# Shaping a minibinder for a Tumebacillus YCII-related protein

The target is a YCII-related domain-containing protein from Tumebacillus.

Target sequence: MSQQSAYLYLLSPSRPDLAETSTPEEQSIIGEHFAYLQQLLAEDKLVLAGRTMDFDPIGLCIFYADSPEQAQEIANNDPAVVKGVMTVTVRPYGIALLKGRD

Starting binder: DKALERFLTLFKVDQLLRRARKIVLSLRKRRGSGSSEEALEEAKEAWEEVVEIIEQSDDLTEEDIEAFKEMLREIRKLARELQ

Folding the sequences together gives this model.
Amino acid sequence: MSQQSAYLYLLSPSRPDLAETSTPEEQSIIGEHFAYLQQLLAEDKLVLAGRTMDFDPIGLCIFYADSPEQAQEIANNDPAVVKGVMTVTVRPYGIALLKGRD
Amino acid sequence: DKALERFLTLFKVDQLLRRARKIVLSLRKRRGSGSSEEALEEAKEAWEEVVEIIEQSDDLTEEDIEAFKEMLREIRKLARELQ
């Protein structure tokens, strides 16, 4: 049985003015993105998701996957990525300390 | 789903705050332009909508509200320096 590892999931808008000029369709897709993350949370895969609360937000998630290939698949299945509203990078992540675990 | 409603509200507030700040920063670069008043009013309209959302929304946390209030203070400070 393989041990799950953590991955860092960094999100960027596909176009530079998304926050200022998003269409209702793009906003709906961003809502679908949130629902996708809620599903990952319900499956015990999502460690956290959030973003900085300032004028230059950095959105990130940390999640568990069985392999780098599965981690990339999970990221590529995000509706925001599938429909081209956001791009994502996925990197292996070493969780050193976690509240509630440590 | 209250968590989804909160997320969508946060996204809307982000758009309004970023738009208002972008306008104000642009006006600071042009300082004293004759068309400044209309653009400044557009910025004020945007951040006043954020105030309404904070007052009327029941899906925001206290931490959300405090963060938005701080961002509002920053925009208003930048806008005051235009006068």

Every structure and binding effect described here is a computed prediction, not a laboratory measurement.

## The binder's first helix and target Ile30 and Phe34

What does D1H/F11H/F68M/M71Q do to the starting binder?

The modelled interaction gets much weaker, and no reliable bound structure emerges. In the starting binder, Asp1 hydrogen-bonds to target Gln38, Phe11 rests on Ser22 and Ile30, Phe68 on Met53, and Met71 on Asp54 and Phe55. Disturbing all these contacts together may be too much, so the start remains the working design.

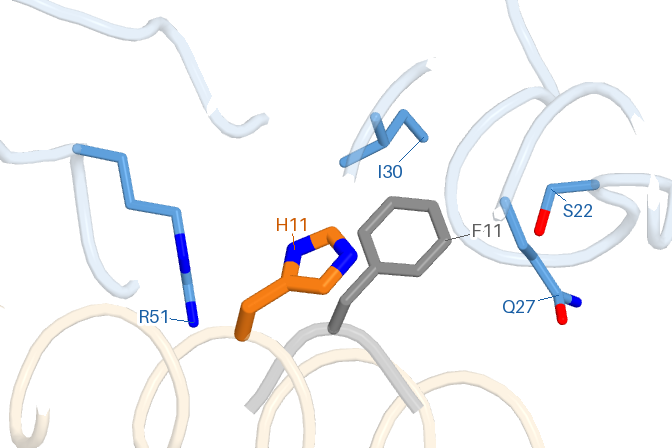
F11H near target Ser22, Gln27, Ile30 and Arg51, with the old side chain gray, the new one orange and target residues blue. Only one of the repeated predictions is pictured each time, with dashes for its possible hydrogen bonds; the text counts only contacts that most of the models share.

How does L4M/E49R fare?

It makes the modelled interaction much stronger and becomes the working design. Binder Leu4 lay against target Phe34 alone, whereas the longer, more flexible methionine also reaches Gly31 and Ala35. Position 49, in the second helix, has no lasting target contact before or after. Wider nonpolar packing is the likelier explanation, though the replacements are not tested apart.

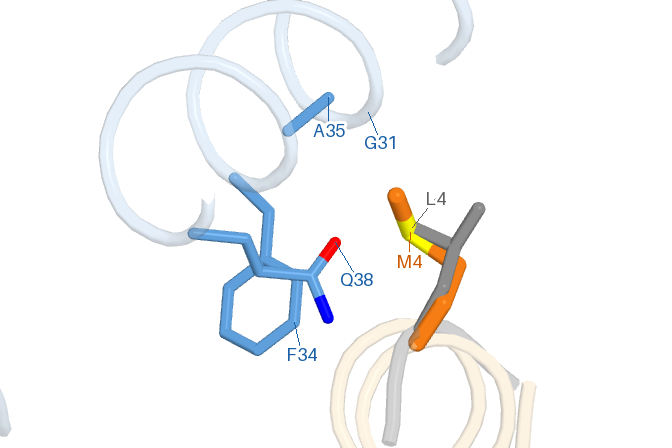
L4M beside target Gly31, Phe34, Ala35 and Gln38.

What happens with F7Y/D14S/D64E?

The modelled interaction weakens sharply, leaving no trustworthy pose. In the working design, Phe7 sits on target Ile30 and Phe34, Asp14 forms a salt bridge with Arg51, and Asp64 grazes Met53. Serine cannot supply that charge pairing, which is a plausible cost, but this variant cannot separate the three effects.

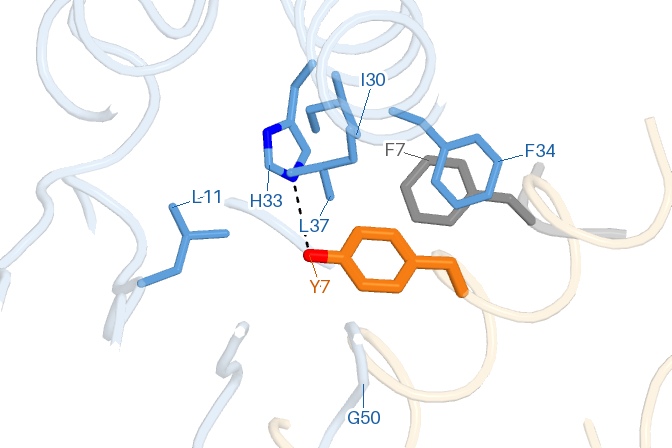
F7Y among target residues including Ile30, His33 and Phe34.

And with A3V/F11H/Q15R/E74F?

Here the modelled interaction gets weaker. Binder Val3 and Phe74 keep their predecessors' contacts with target Phe34 and Phe55, and binder Arg18 gains a salt bridge to Asp56. However, His11 only brushes the Ser22 and Ile30 surface that phenylalanine covered, and Arg15 lacks glutamine's hydrogen bond to the target's Glu20 backbone. Those losses may outweigh the gain.

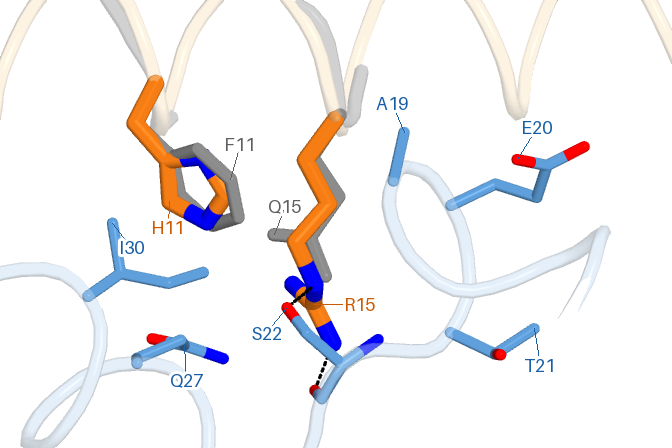
Q15R and F11H near target Ala19, Glu20, Ser22 and Ile30.

## The target's loops at Glu20 and Phe55

What follows from S26D/M71K?

A weaker modelled interaction results. Binder position 26 makes no steady target contact either way. In the third helix, Lys71 still lies along target Asp54 and Phe55 and adds hydrogen bonds to the backbone of Met53 and Asp54. It also brings a positive charge close to target Arg51, and that repulsion probably makes it a poorer fit than neutral methionine.

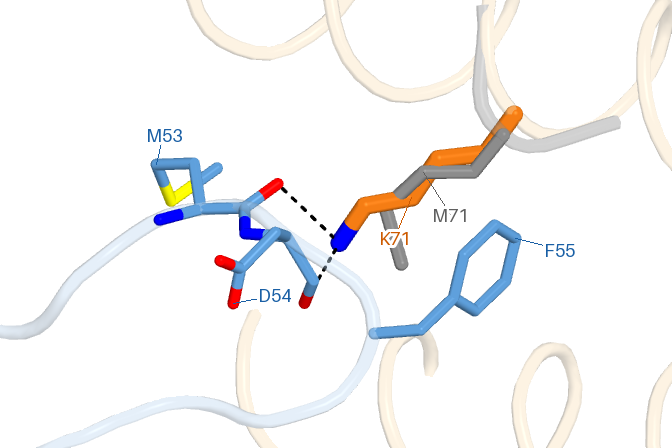
M71K against target Met53, Asp54 and Phe55.

How does the binder respond to F7Y/Q15W/R19H/I75M?

Its modelled interaction becomes far weaker, with no dependable placement on the target. The replacements alter binder Phe7 on target Ile30 and Phe34, Arg19 at the edge of Glu20, and Ile75 on Phe55. Binder Gln15 had hydrogen-bonded to target Ser22 and the Glu20 backbone, and bulky tryptophan is unlikely to reproduce both bonds, although its share of the loss is unknown.

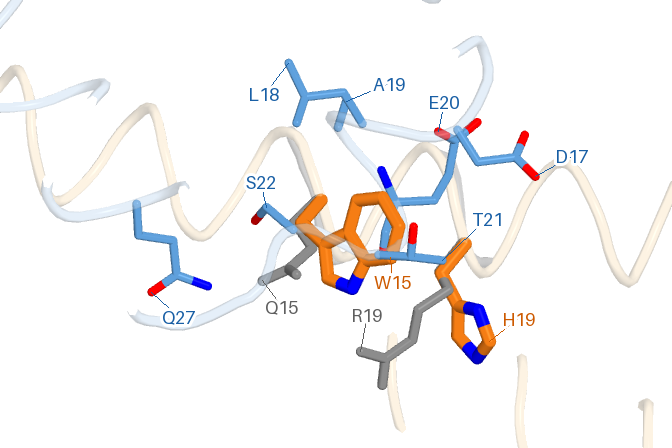
Q15W and R19H near target Ala19, Glu20 and Ser22, with the variant laid onto the earlier design's pose.

What comes of M4F/Q15R/R21E/I75L?

The modelled interaction is again much weaker. Binder Phe4 no longer reaches target Ala35, and Arg15 keeps only a contact with Ala19, giving up glutamine's hydrogen bonds. Binder Glu21 and Leu75 stay on target Phe55. New salt bridges, from binder Arg18 to target Asp56 and from Lys22 to Glu20, apparently do not compensate.

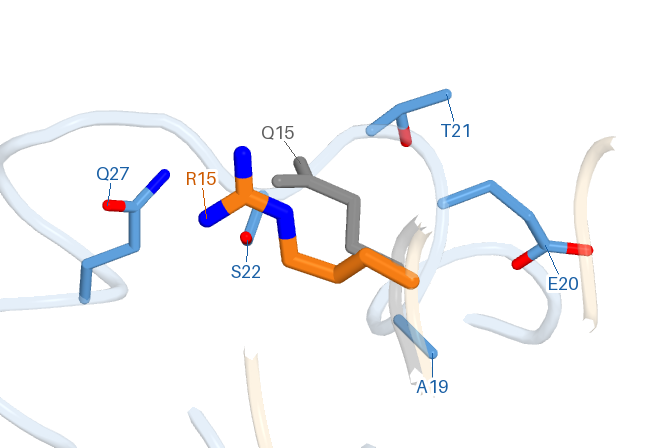
Q15R beside target Ala19, Glu20 and Ser22.

Where does D1E/F11Y/L17M lead?

It leads to a weaker modelled interaction. Binder Glu1 loses aspartate's hydrogen bond to target Gln38. Tyr11 stays on target Ile30 and hydrogen-bonds to Ser22, while Met17 skims Phe55 as leucine did. The lost bond or the added polarity at position 11 could be responsible.

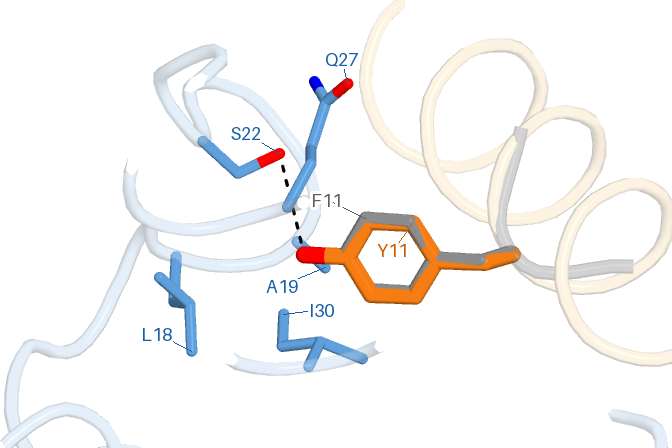
F11Y near target Leu18, Ala19, Ser22 and Ile30.

What is the effect of M71F/E74L?

The modelled interaction weakens greatly. Binder Phe71 still contacts target Asp54 and Phe55, and Leu74 still contacts Phe55. The visible loss is at binder Arg18, which gives up its salt bridge to target Glu20 and its hydrogen bond to the Phe55 backbone. A rigid ring or a lost negative charge may unsettle that neighbouring arginine.

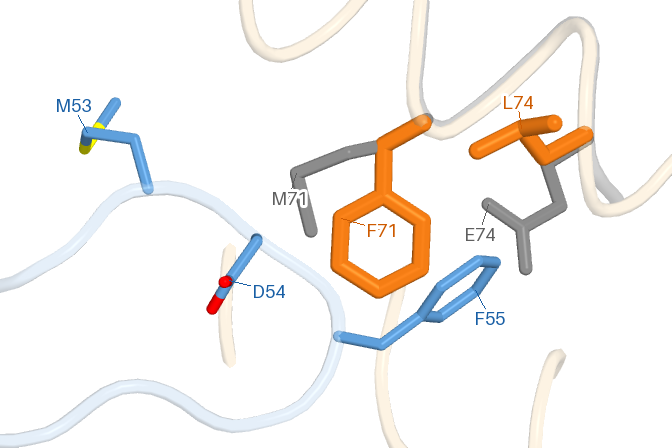
M71F and E74L against target Met53, Asp54 and Phe55.

## Contacts around target Ile30, Met53 and Phe55

What does L8K/F11L/A67I bring?

The modelled interaction gets stronger, and all three replacements join the working design. Binder Lys8 drops leucine's marginal contact with target Gly31, and Leu11 keeps Ile30 but leaves Ser22. Ile67 offers target Met53 more nonpolar surface than alanine did. That packing may help, as may the smaller side chain at position 11, but neither is isolated.

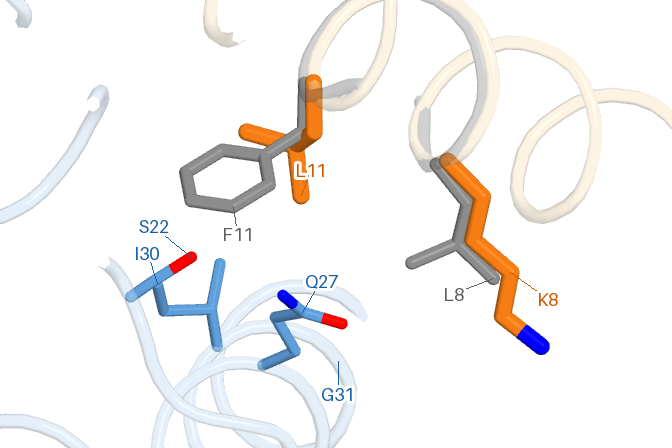
F11L and L8K near target Ser22, Gln27, Ile30 and Gly31.

How does L10T/L17M turn out?

The modelled interaction becomes much weaker, and the pose is no longer reliable. Binder Leu10 only grazed target Arg51 and Met53, and Leu17 only grazed Phe55, so the contacts explain little. Threonine is smaller, more polar and less suited to helices, which might disturb the binder's own structure.

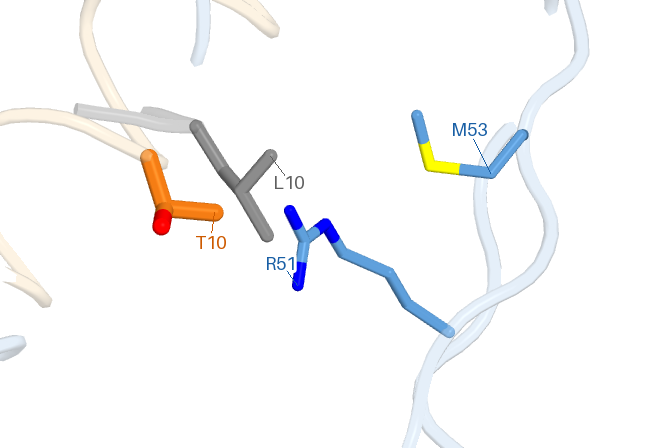
L10T beside target Arg51 and Met53.

What about F7L/M71Q?

This variant has a far weaker modelled interaction and no convincing bound structure. It removes the binder's aromatic ring from target Ile30 and Phe34 and puts a polar amide where methionine met Asp54 and Phe55. Two separate patches probably lose nonpolar packing at once.

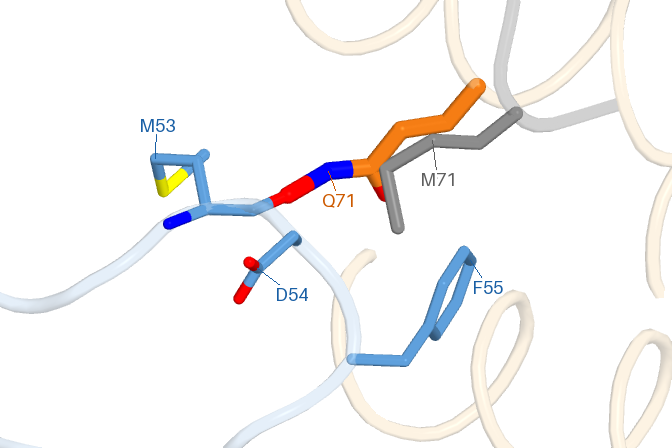
M71Q near target Met53, Asp54 and Phe55.

What does F7A/D14E/R18N/F68W produce?

Again the modelled interaction weakens drastically and the pose is uncertain. Binder Ala7 has no ring to cover target Ile30 and Phe34, and Asn18 cannot repeat arginine's salt bridge to Glu20. Glu14 lengthens the partner of target Arg51, while Trp68 adds bulk at Met53. Any of these could contribute.

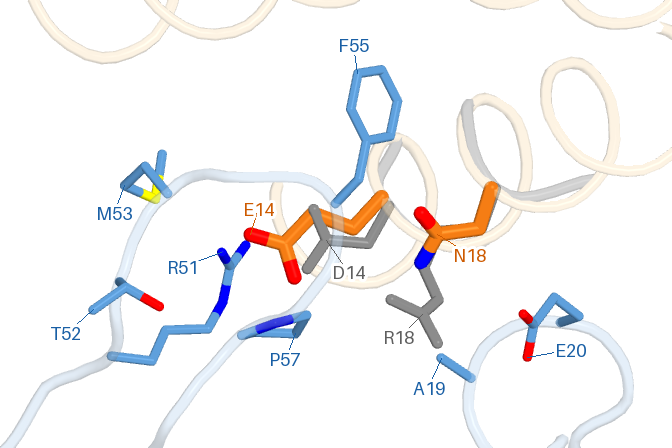
R18N and D14E near target Glu20, Arg51, Phe55 and Pro57, with the variant laid onto the earlier design's pose.

How does M4L/R19K/R21Y/M71Q compare with the working design?

Its modelled interaction is much weaker. Binder Leu4 retreats to target Phe34 alone, supporting the idea that methionine's reach matters. Lys19 loses arginine's hold on target Glu20, and Tyr21 stays on Phe55. Gln71 hydrogen-bonds to the target's Met53 backbone but stops packing against Asp54. Elsewhere, the salt bridge from binder Lys22 to target Asp17 disappears.

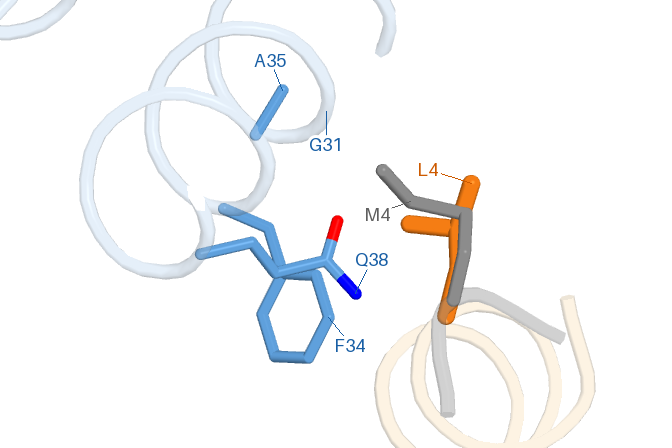
M4L beside target Gly31, Phe34, Ala35 and Gln38.

What changes with F7Y/R18K/R21H/F68Y?

The modelled interaction gets stronger, making this the working design. Binder Tyr7 keeps target Ile30 and Phe34 and adds packing and a hydrogen bond with His33. Lys18 leaves target Ala19 and Glu20 to lie on Phe55 and Pro57 and pair with Asp56. His21 and Tyr68 retain Phe55 and Met53, respectively.

Binder Gln15 also gains target Asp17, while Met4 loses Ala35 and Leu11 trades Ile30 for Arg51, suggesting a shift in how the helix sits. F7Y appeared in two much weaker variants, so its value may depend on the accompanying replacements.

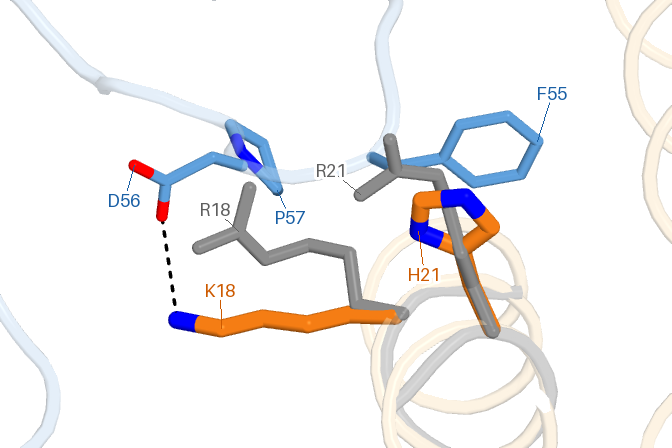
R18K and R21H near target Phe55, Asp56 and Pro57, with the old binder laid onto the new pose.

## Around target Arg51

What does D14S/D64E do in this setting?

It makes the modelled interaction far weaker. Binder Ser14 scarcely reaches target Arg51 and Pro57, where aspartate made a salt bridge and packed, respectively. Glu64 stays on target Met53. Binder Gln15 loses backbone hydrogen bonds to target Asp17 and Ala19, so the salt bridge may help position the neighbouring contacts.

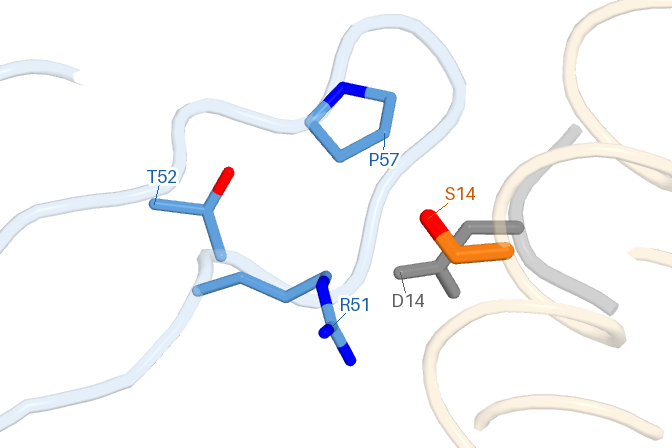
D14S near target Arg51, Thr52 and Pro57.

How does L11F/D64E affect the complex?

The modelled interaction weakens substantially. Binder Phe11 contacts target Leu18 and Ile30 instead of Arg51, and Glu64 remains on Met53. Binder Tyr68 gains a hydrogen bond to target Arg51, but Gln15 loses its bonds to the backbone of Asp17 and Glu20. The larger ring may displace that loop, though D64E could also be at fault.

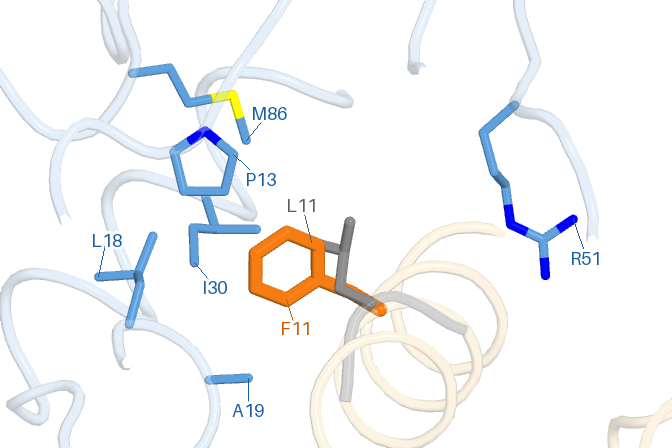
L11F among target residues including Leu18, Ile30 and Arg51.

And L11F/K12L/D64E?

The modelled interaction is weaker than the working design's, though by less than in the preceding variant. The only difference between those two variants is K12L, so it appears to soften the loss, perhaps because binder Leu12 packs against target Glu20 whereas lysine merely brushed Ala19. Binder Phe11 spreads over target Pro13, Leu18, Ala19 and Ile30, yet Gln15 still loses Asp17.

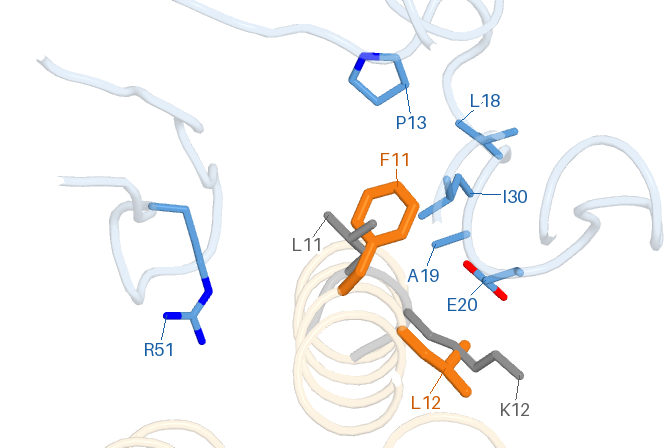
L11F and K12L near target Pro13, Leu18, Ala19, Glu20 and Ile30.

What results from D14S/A46I?

The modelled interaction gets weaker. Binder Ser14 keeps target Pro57 but has no salt bridge to Arg51, and Gln15 again loses its bonds to the Asp17 and Ala19 backbone. Binder Ile46, in the second helix, only just reaches target Glu20. With D64E absent, this variant strengthens the inference that Asp14 itself matters.

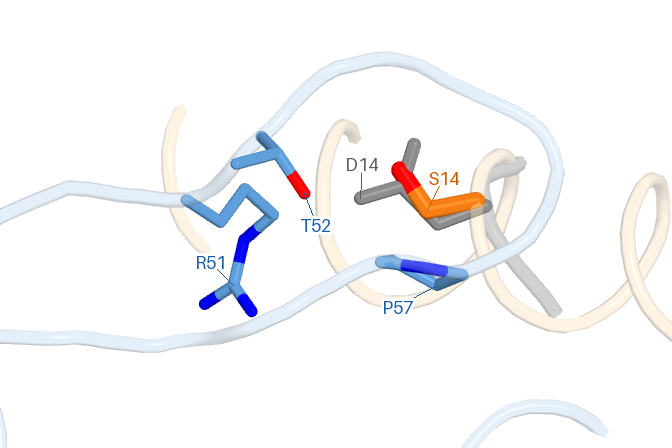
D14S beside target Arg51, Thr52 and Pro57.

## The interface as a whole

The best design is the F7Y/R18K/R21H/F68Y variant, which also carries L4M/E49R and L8K/F11L/A67I. Its modelled interaction is much stronger than the starting binder's, and its interface is confidently predicted.

Final binder: DKAMERYKTLLKVDQLLKRAHKIVLSLRKRRGSGSSEEALEEAKEAWERVVEIIEQSDDLTEEDIEIYKEMLREIRKLARELQ

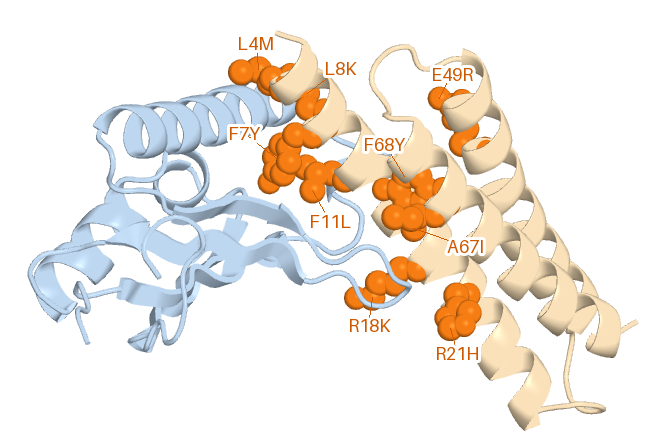
The final complex, with the target pale blue, the binder pale orange and side chains that differ from the start as orange spheres.

The predictions favor a binder whose first helix covers the target's Ile30 and Phe34 patch, with flexible methionine at position 4 and an aromatic ring at 7, where tyrosine can also bond to His33. Further along, they favor leucines at 10 and 11 against target Arg51, aspartate at 14 to pair with its charge, and glutamine at 15 to hydrogen-bond along the backbone from target Pro16 to Glu20. Positive side chains at binder positions 18 and 19 suit target Asp56 and Glu20.

On the third helix, the models favor largely nonpolar packing: binder Ile67 and Tyr68 on target Met53, and Met71 and Ile75 on Phe55, joined by His21 from the first helix.

The predictions argue against removing the charge at binder position 14, putting arginine or tryptophan at 15, losing the ring at 7, or swapping Met71 for lysine, glutamine or phenylalanine. Every variant with D64E is also predicted to be weaker, though its contacts do not show why. These preferences come from combined replacements and remain inferences, but they suggest that an added salt bridge or hydrogen bond seldom pays when existing contacts are lost to make it.